# Redesigning a minibinder for an E. coli protein

The target is the double-strand break reduction protein from Escherichia coli.

Target sequence: MYKITATIEKEGGTPTNWTRYSKSKLTKSECEKMLSGKKEAGVSREQKVKLINFNCEKLQSSRIALYSN

Starting binder sequence: SLLDRLARAFERLQDELEDQRGSHRKSMRFIRRVRRKLRRAIASSRRARRADEALREVARRVPRRPLSQDEVNAVISALFERLMALLEVLAQ

Computed backbone of the complex, before any changes:
Amino acid sequence: MYKITATIEKEGGTPTNWTRYSKSKLTKSECEKMLSGKKEAGVSREQKVKLINFNCEKLQSSRIALYSN
Amino acid sequence: SLLDRLARAFERLQDELEDQRGSHRKSMRFIRRVRRKLRRAIASSRRARRADEALREVARRVPRRPLSQDEVNAVISALFERLMALLEVLAQ
Repeated sequence: MYKITATIEKEGGTPTNWTRYSKSKLTKSECEKMLSGKKEAGVSREQKVKLINFNCEKLQSSRIALYSN
Repeated sequence: SLLDRLARAFERLQDELEDQRGSHRKSMRFIRRVRRKLRRAIASSRRARRADEALREVARRVPRRPLSQDEVNAVISALFERLMALLEVLAQ
């Protein structure tokens, strides 16, 4: 399990923090594609997203390791 | 495995929250799913009772309106902690 953090930077918008937990390791590019491809309810257009301060940390827990094998 | 299935469900919930696709309803569905896994242990485990109470508190805090990014981050983080608590209960 990985904890992913970054700051979402949009054209003309205020940067916002973003947190996600993922079973798979993800690259910055993969996360940008995921976020750029998503549509929000009430918002009709996809927006290109850039991430800054991207970090993908593997969470080490003995309990997670036991069940992940 | 149970961990794999819950991890996939949690990833799906994160997608649904980010897209505002029924944020309250989908969060409640996930919370009920985790609470079902705790059910058999509640009578005999203090840790399971505390985990269940914490899930009820998260459920009370999820707004019925669209969430801000900070609110999405907070819900995701709180539910991650509850998932880890479930794993701790199941390891007993």

Nothing here is measured in a lab: every structure and every effect on binding is a computational prediction.

## Round 1

What happens to binding when the binder changes Leu3 to Ile and Phe80 to His? It is predicted to go down, so the starting design remains the current lead.

Ile3 touches the target's Tyr67, as leucine does. But where Phe80 rests against target residues Met1, Tyr21 and Leu59, histidine reaches only Tyr21. A smaller, more polar ring probably suits this greasy patch less well.

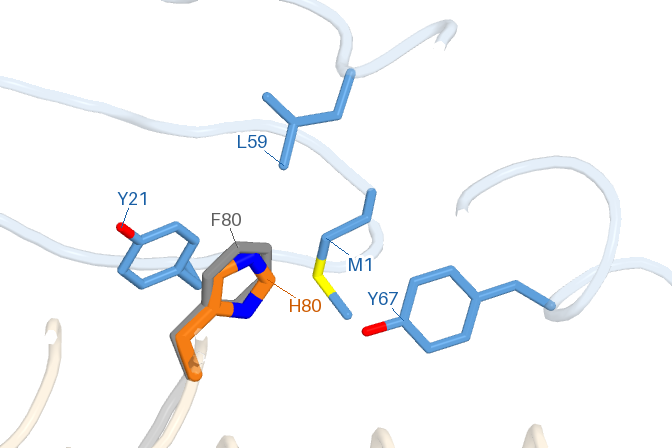
Phe80 to His, with the old side chain gray, the new one orange, and target residues Met1, Tyr21, Leu59 and Tyr67 blue. Dashes in these pictures mark polar contacts in a single prediction; the text counts only contacts that most of the models share.

## Round 2

Does changing Asp4 to Tyr and Gln14 to Ala improve on the current lead? No, the prediction is a large step backward.

Asp4 forms a salt bridge with the target's Lys23, while Gln14 lies against target Tyr21 and hydrogen-bonds to its backbone. Tyrosine lacks the charge and alanine the amide, which may explain the loss, though the variant cannot be placed reliably on the target.

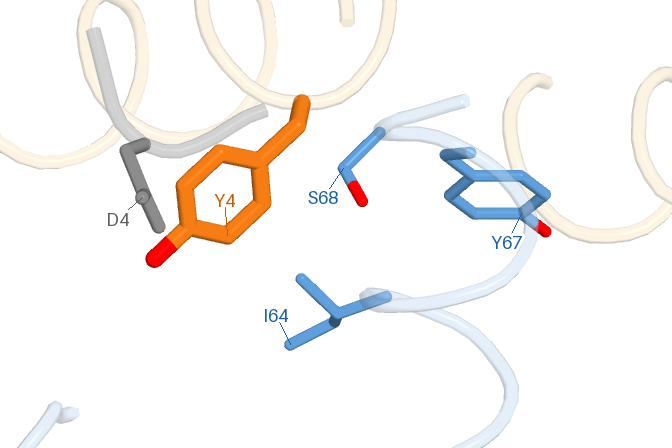
Asp4 to Tyr near target Ile64, Tyr67 and Ser68, with the old binder overlaid on the new pose.

## Round 3

Will the target be bound less tightly after Asp4 to Tyr, Ala7 to Trp, Gln14 to Glu and Ile76 to Tyr? Yes, far less tightly, by prediction.

Again the binder gives up Asp4's charge and Gln14's amide. Bulky rings also replace Ala7, which grazes target Lys23, and Ile76, which meets target Tyr21. The resulting pose is too uncertain to single out a cause.

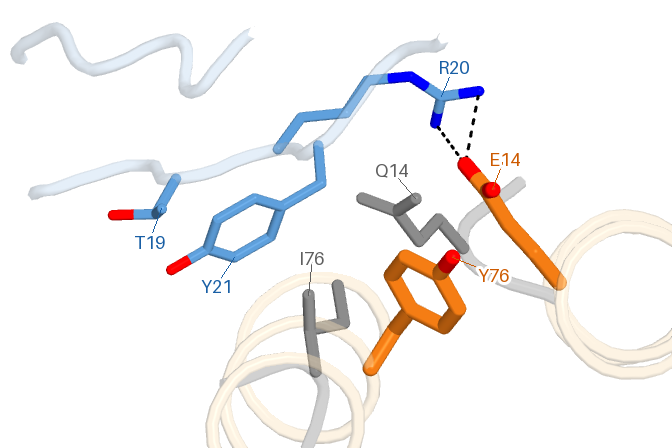
Gln14 to Glu and Ile76 to Tyr, with target Thr19, Arg20 and Tyr21.

## Round 4

What do Gln14 to Phe, Asp15 to Trp, Asn73 to Leu and Phe80 to Trp do to binding? Predicted binding falls sharply.

In the current lead, Gln14 and Asn73 hydrogen-bond to the backbone of a target strand, and Asp15 pairs with target Arg20 and Lys38. Hydrophobic replacements probably cannot reproduce those links, and tryptophan may crowd Phe80's patch. No trustworthy pose emerges to confirm either idea.

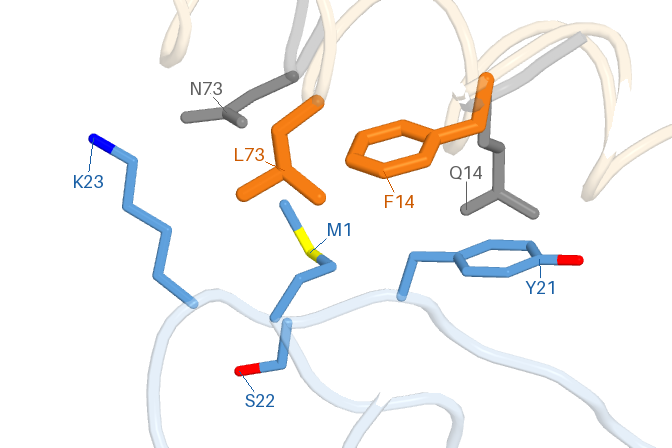
Asn73 to Leu and Gln14 to Phe near target Met1, Tyr21, Ser22 and Lys23, with the old binder overlaid on the new pose.

## Round 5

Is Leu3 to Trp with Asn73 to His an improvement? No, the predictions are roughly equal.

Trp3 keeps leucine's contact with target Tyr67 and adds Met1, Ile64 and Ser68. His73 hydrogen-bonds to target Thr19 but lacks asparagine's bonds to the strand backbone. A gain and a loss may be cancelling, and neither change is kept.

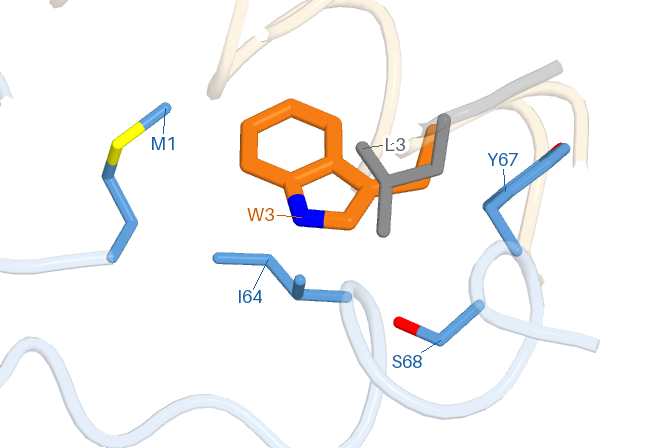
Leu3 to Trp, with target Met1, Ile64, Tyr67 and Ser68.

## Round 6

Does the grip loosen after Leu3 to Ile, Glu18 to Gln, Gly22 to His and Pro63 to Arg? No, it is modelled as about equally tight, and the current lead stays.

Gln18 preserves glutamate's hydrogen bond to target Trp18 and also touches Leu35, while Ile3 stays on target Tyr67 and adds Leu66. Binder loop positions 22 and 63 make no lasting contact before or after.

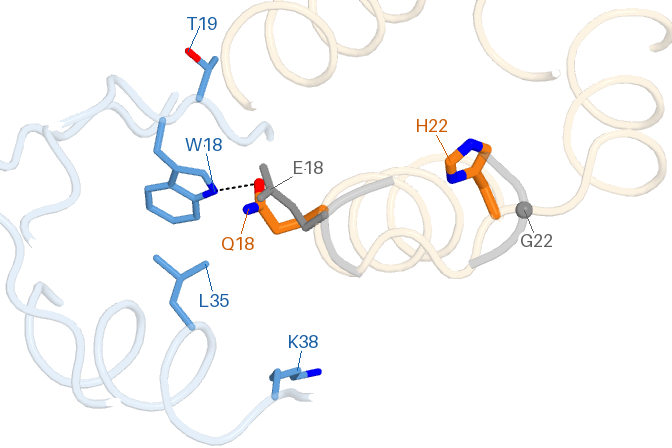
Glu18 to Gln and Gly22 to His, with target Trp18, Thr19, Leu35 and Lys38.

## Round 7

How does binding respond to Glu18 to Gln, Ile42 to Gly, Pro63 to Arg and Phe80 to Tyr? It is expected to drop steeply.

Tyr80 keeps phenylalanine's partners, but residue 18 trades target Trp18 for Thr19 and Lys38, and salt bridges to target Lys23 and Arg63 vanish. Positions 42 and 63 remain off the interface. Burying tyrosine's hydroxyl in a greasy patch could be costly, although that change is not tested alone.

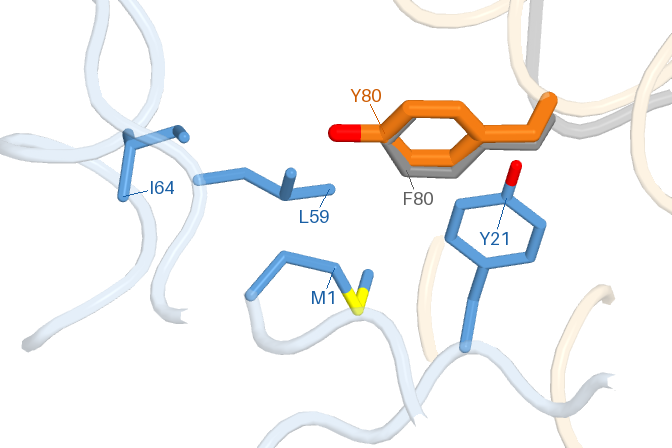
Phe80 to Tyr, with target Met1, Tyr21, Leu59 and Ile64.

## Round 8

Do Gln14 to Pro and Ala91 to Phe beat the current lead? No, they are predicted to be a major setback.

Proline cannot supply glutamine's hydrogen bond to target Tyr21, and it may distort the binder's first helix. Ala91 only brushes target Tyr67, and without a dependable pose, phenylalanine's effect there is unknown.

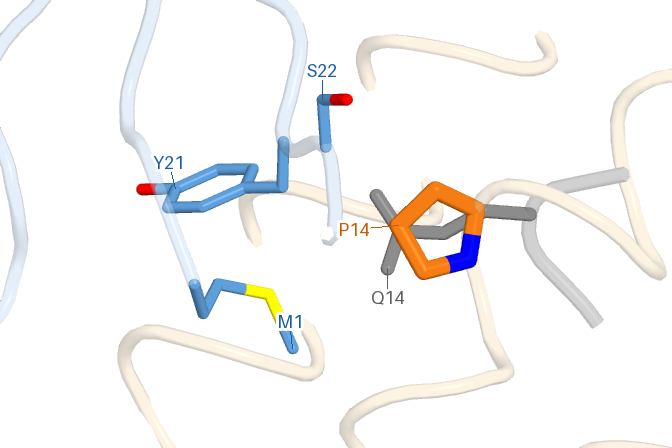
Gln14 to Pro near target Met1, Tyr21 and Ser22, with the old binder overlaid on the new pose.

## Round 9

Will the target be held less tightly after Ala7 to Trp and Ser77 to Asp? No, more tightly, according to the prediction, and this variant becomes the current lead.

Both old side chains hardly reach the target. Trp7 now spreads across target Met1, Tyr21, Ser22 and Lys23, while Asp77 forms a salt bridge with target Lys3 and a hydrogen bond to Tyr21. The broad ring, the matched charge or both could account for the gain.

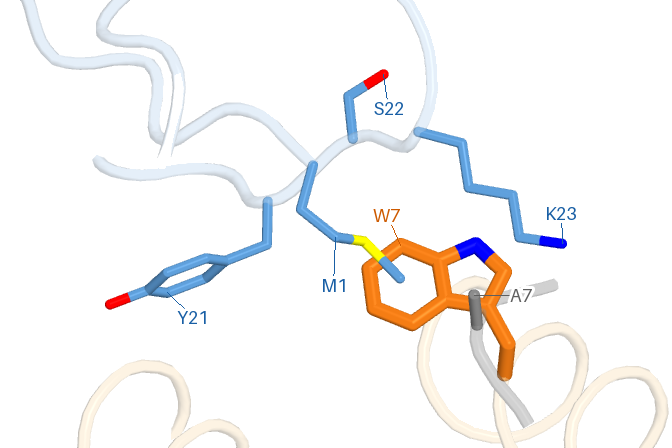
Ala7 to Trp, with target Met1, Tyr21, Ser22 and Lys23.

## Round 10

What happens with Arg5 to Glu and Glu18 to Ile? Predicted binding goes up, and both changes carry forward.

In the previous lead, Glu18 simply leans on target Lys38. Ile18 keeps that contact and adds target Leu35, a natural partner for a hydrophobic side chain. Position 5 has no persistent contact either way, though its reversed charge might help indirectly.

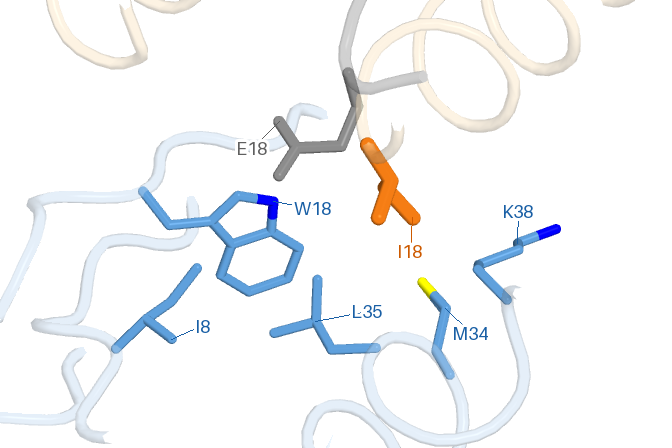
Glu18 to Ile, with target Trp18, Met34, Leu35 and Lys38.

## Round 11

Do Leu3 to Ile, Gln20 to Pro, His24 to Arg and Asp70 to Asn make an improvement? No, they give a slight predicted step backward.

Position 3 still meets target Tyr67, and the other changed sites have little or no contact. Binder Asp4 loses its links to target Lys23 and Tyr67, which may contribute.

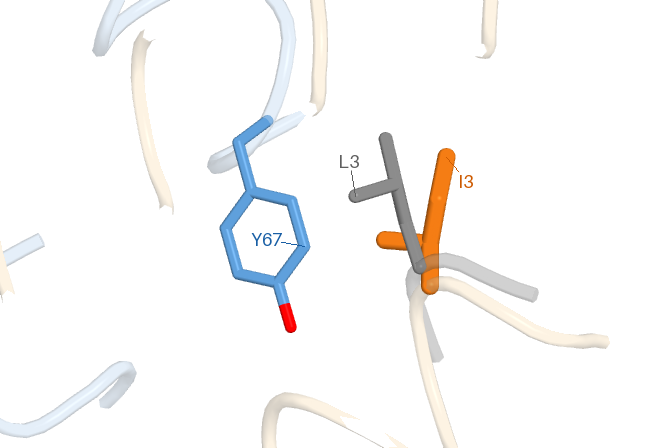
Leu3 to Ile, with target Tyr67.

## Round 12

Is binding weaker after Arg8 to Glu and Ser23 to Val? No, it is computed to be about the same, so neither is adopted.

Neither site engages the target consistently. Elsewhere, binder Glu11 gains a salt bridge to target Arg20 while binder Asp4 loses its bridge to target Lys23, plausibly an even trade.

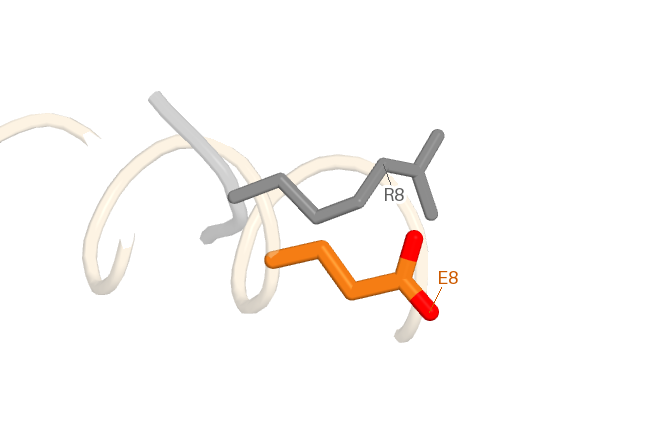
Arg8 to Glu, with no target residue near enough to draw.

## Round 13

Where does binding go with Arg8 to Glu, Gln20 to Leu, Ser27 to Ala and Ile42 to Gly? Slightly up, in the prediction, making this the current lead.

None of these positions holds onto the target, before or after. Binder Glu11 picks up target Arg20 and binder Ile18 reaches target Met34, but other contacts disappear, so the small gain has no clear explanation.

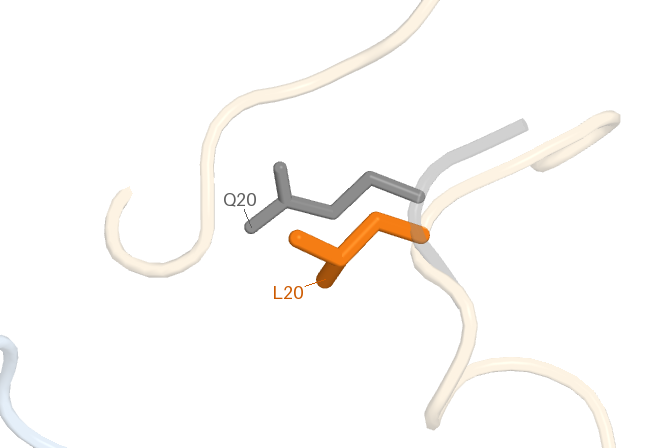
Gln20 to Leu, with no target residue near enough to draw.

## Round 14

Does Leu3 to Ile with Ala41 to Glu improve on the current lead? No, it is a predicted step backward.

Position 3 keeps target Tyr67 and position 41 stays off the interface, so their own contacts do not explain it. The newly acquired links from binder Glu11 and Ile18 are lost, suggesting an indirect effect.

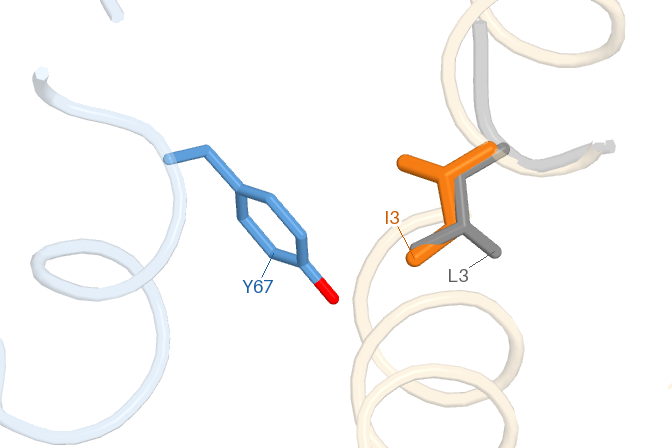
Leu3 to Ile beside target Tyr67.

## Round 15

Will the target be bound less tightly after Leu3 to Tyr and Trp7 to Asp? No, about equally tightly as modelled, and the current lead stands.

Tyr3 lets go of target Tyr67. Asp7 gives up tryptophan's broad packing but takes over binder Asp4's salt bridge to target Lys23, joined by binder Glu11. Charge pairing may compensate for the missing ring.

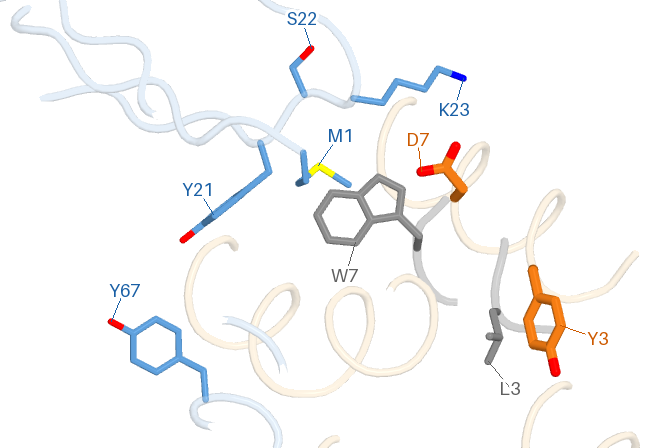
Trp7 to Asp and Leu3 to Tyr, with target Met1, Tyr21, Lys23 and Tyr67.

## Round 16

What becomes of binding with Ile18 to Glu and Phe80 to His? It is predicted to go down, and both changes are dropped.

Glu18 exchanges packing against target Met34 and Leu35 for salt bridges with Arg20 and Lys38. His80 again misses target Leu59. The new charge pairs apparently fail to repay the lost hydrophobic contact, though either change could be responsible.

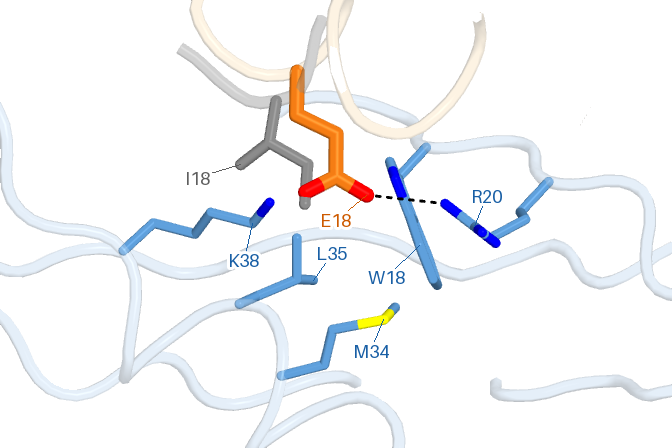
Ile18 to Glu, with target Arg20, Met34, Leu35 and Lys38.

## What this target wants

The best design comes from round 13 and is predicted to bind far better than the start, with moderate confidence in its modelled interface. It carries Arg5 to Glu, Ala7 to Trp, Arg8 to Glu, Glu18 to Ile, Gln20 to Leu, Ser27 to Ala, Ile42 to Gly and Ser77 to Asp.

Final binder sequence: SLLDELWEAFERLQDELIDLRGSHRKAMRFIRRVRRKLRRAGASSRRARRADEALREVARRVPRRPLSQDEVNAVIDALFERLMALLEVLAQ

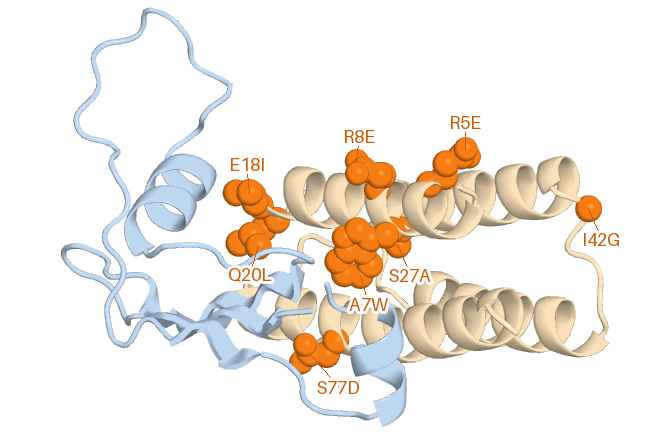
The final complex, with the target pale blue, the binder pale orange and side chains that differ from the start as orange spheres.

The predictions favor a binder whose first and fourth helices gather around the target's Tyr21. Amides at binder positions 14 and 73 hydrogen-bond to that strand's backbone, while Ile76 and Phe80 supply hydrophobic packing. Farther out, binder Ile18 suits target Met34 and Leu35, and binder Leu3 and Leu87 cover target Tyr67.

Acidic side chains at binder positions 4, 11 and 15 complement target Lys23 and Arg20. Binder Trp7 and Asp77 are favored together, although aspartate also appears workable at position 7.

The predictions argue most against replacing the binder's Gln14 or Phe80. Every variant that does so fares worse, though always alongside other changes, so the safer choice is an amide at 14 and a nonpolar ring at 80.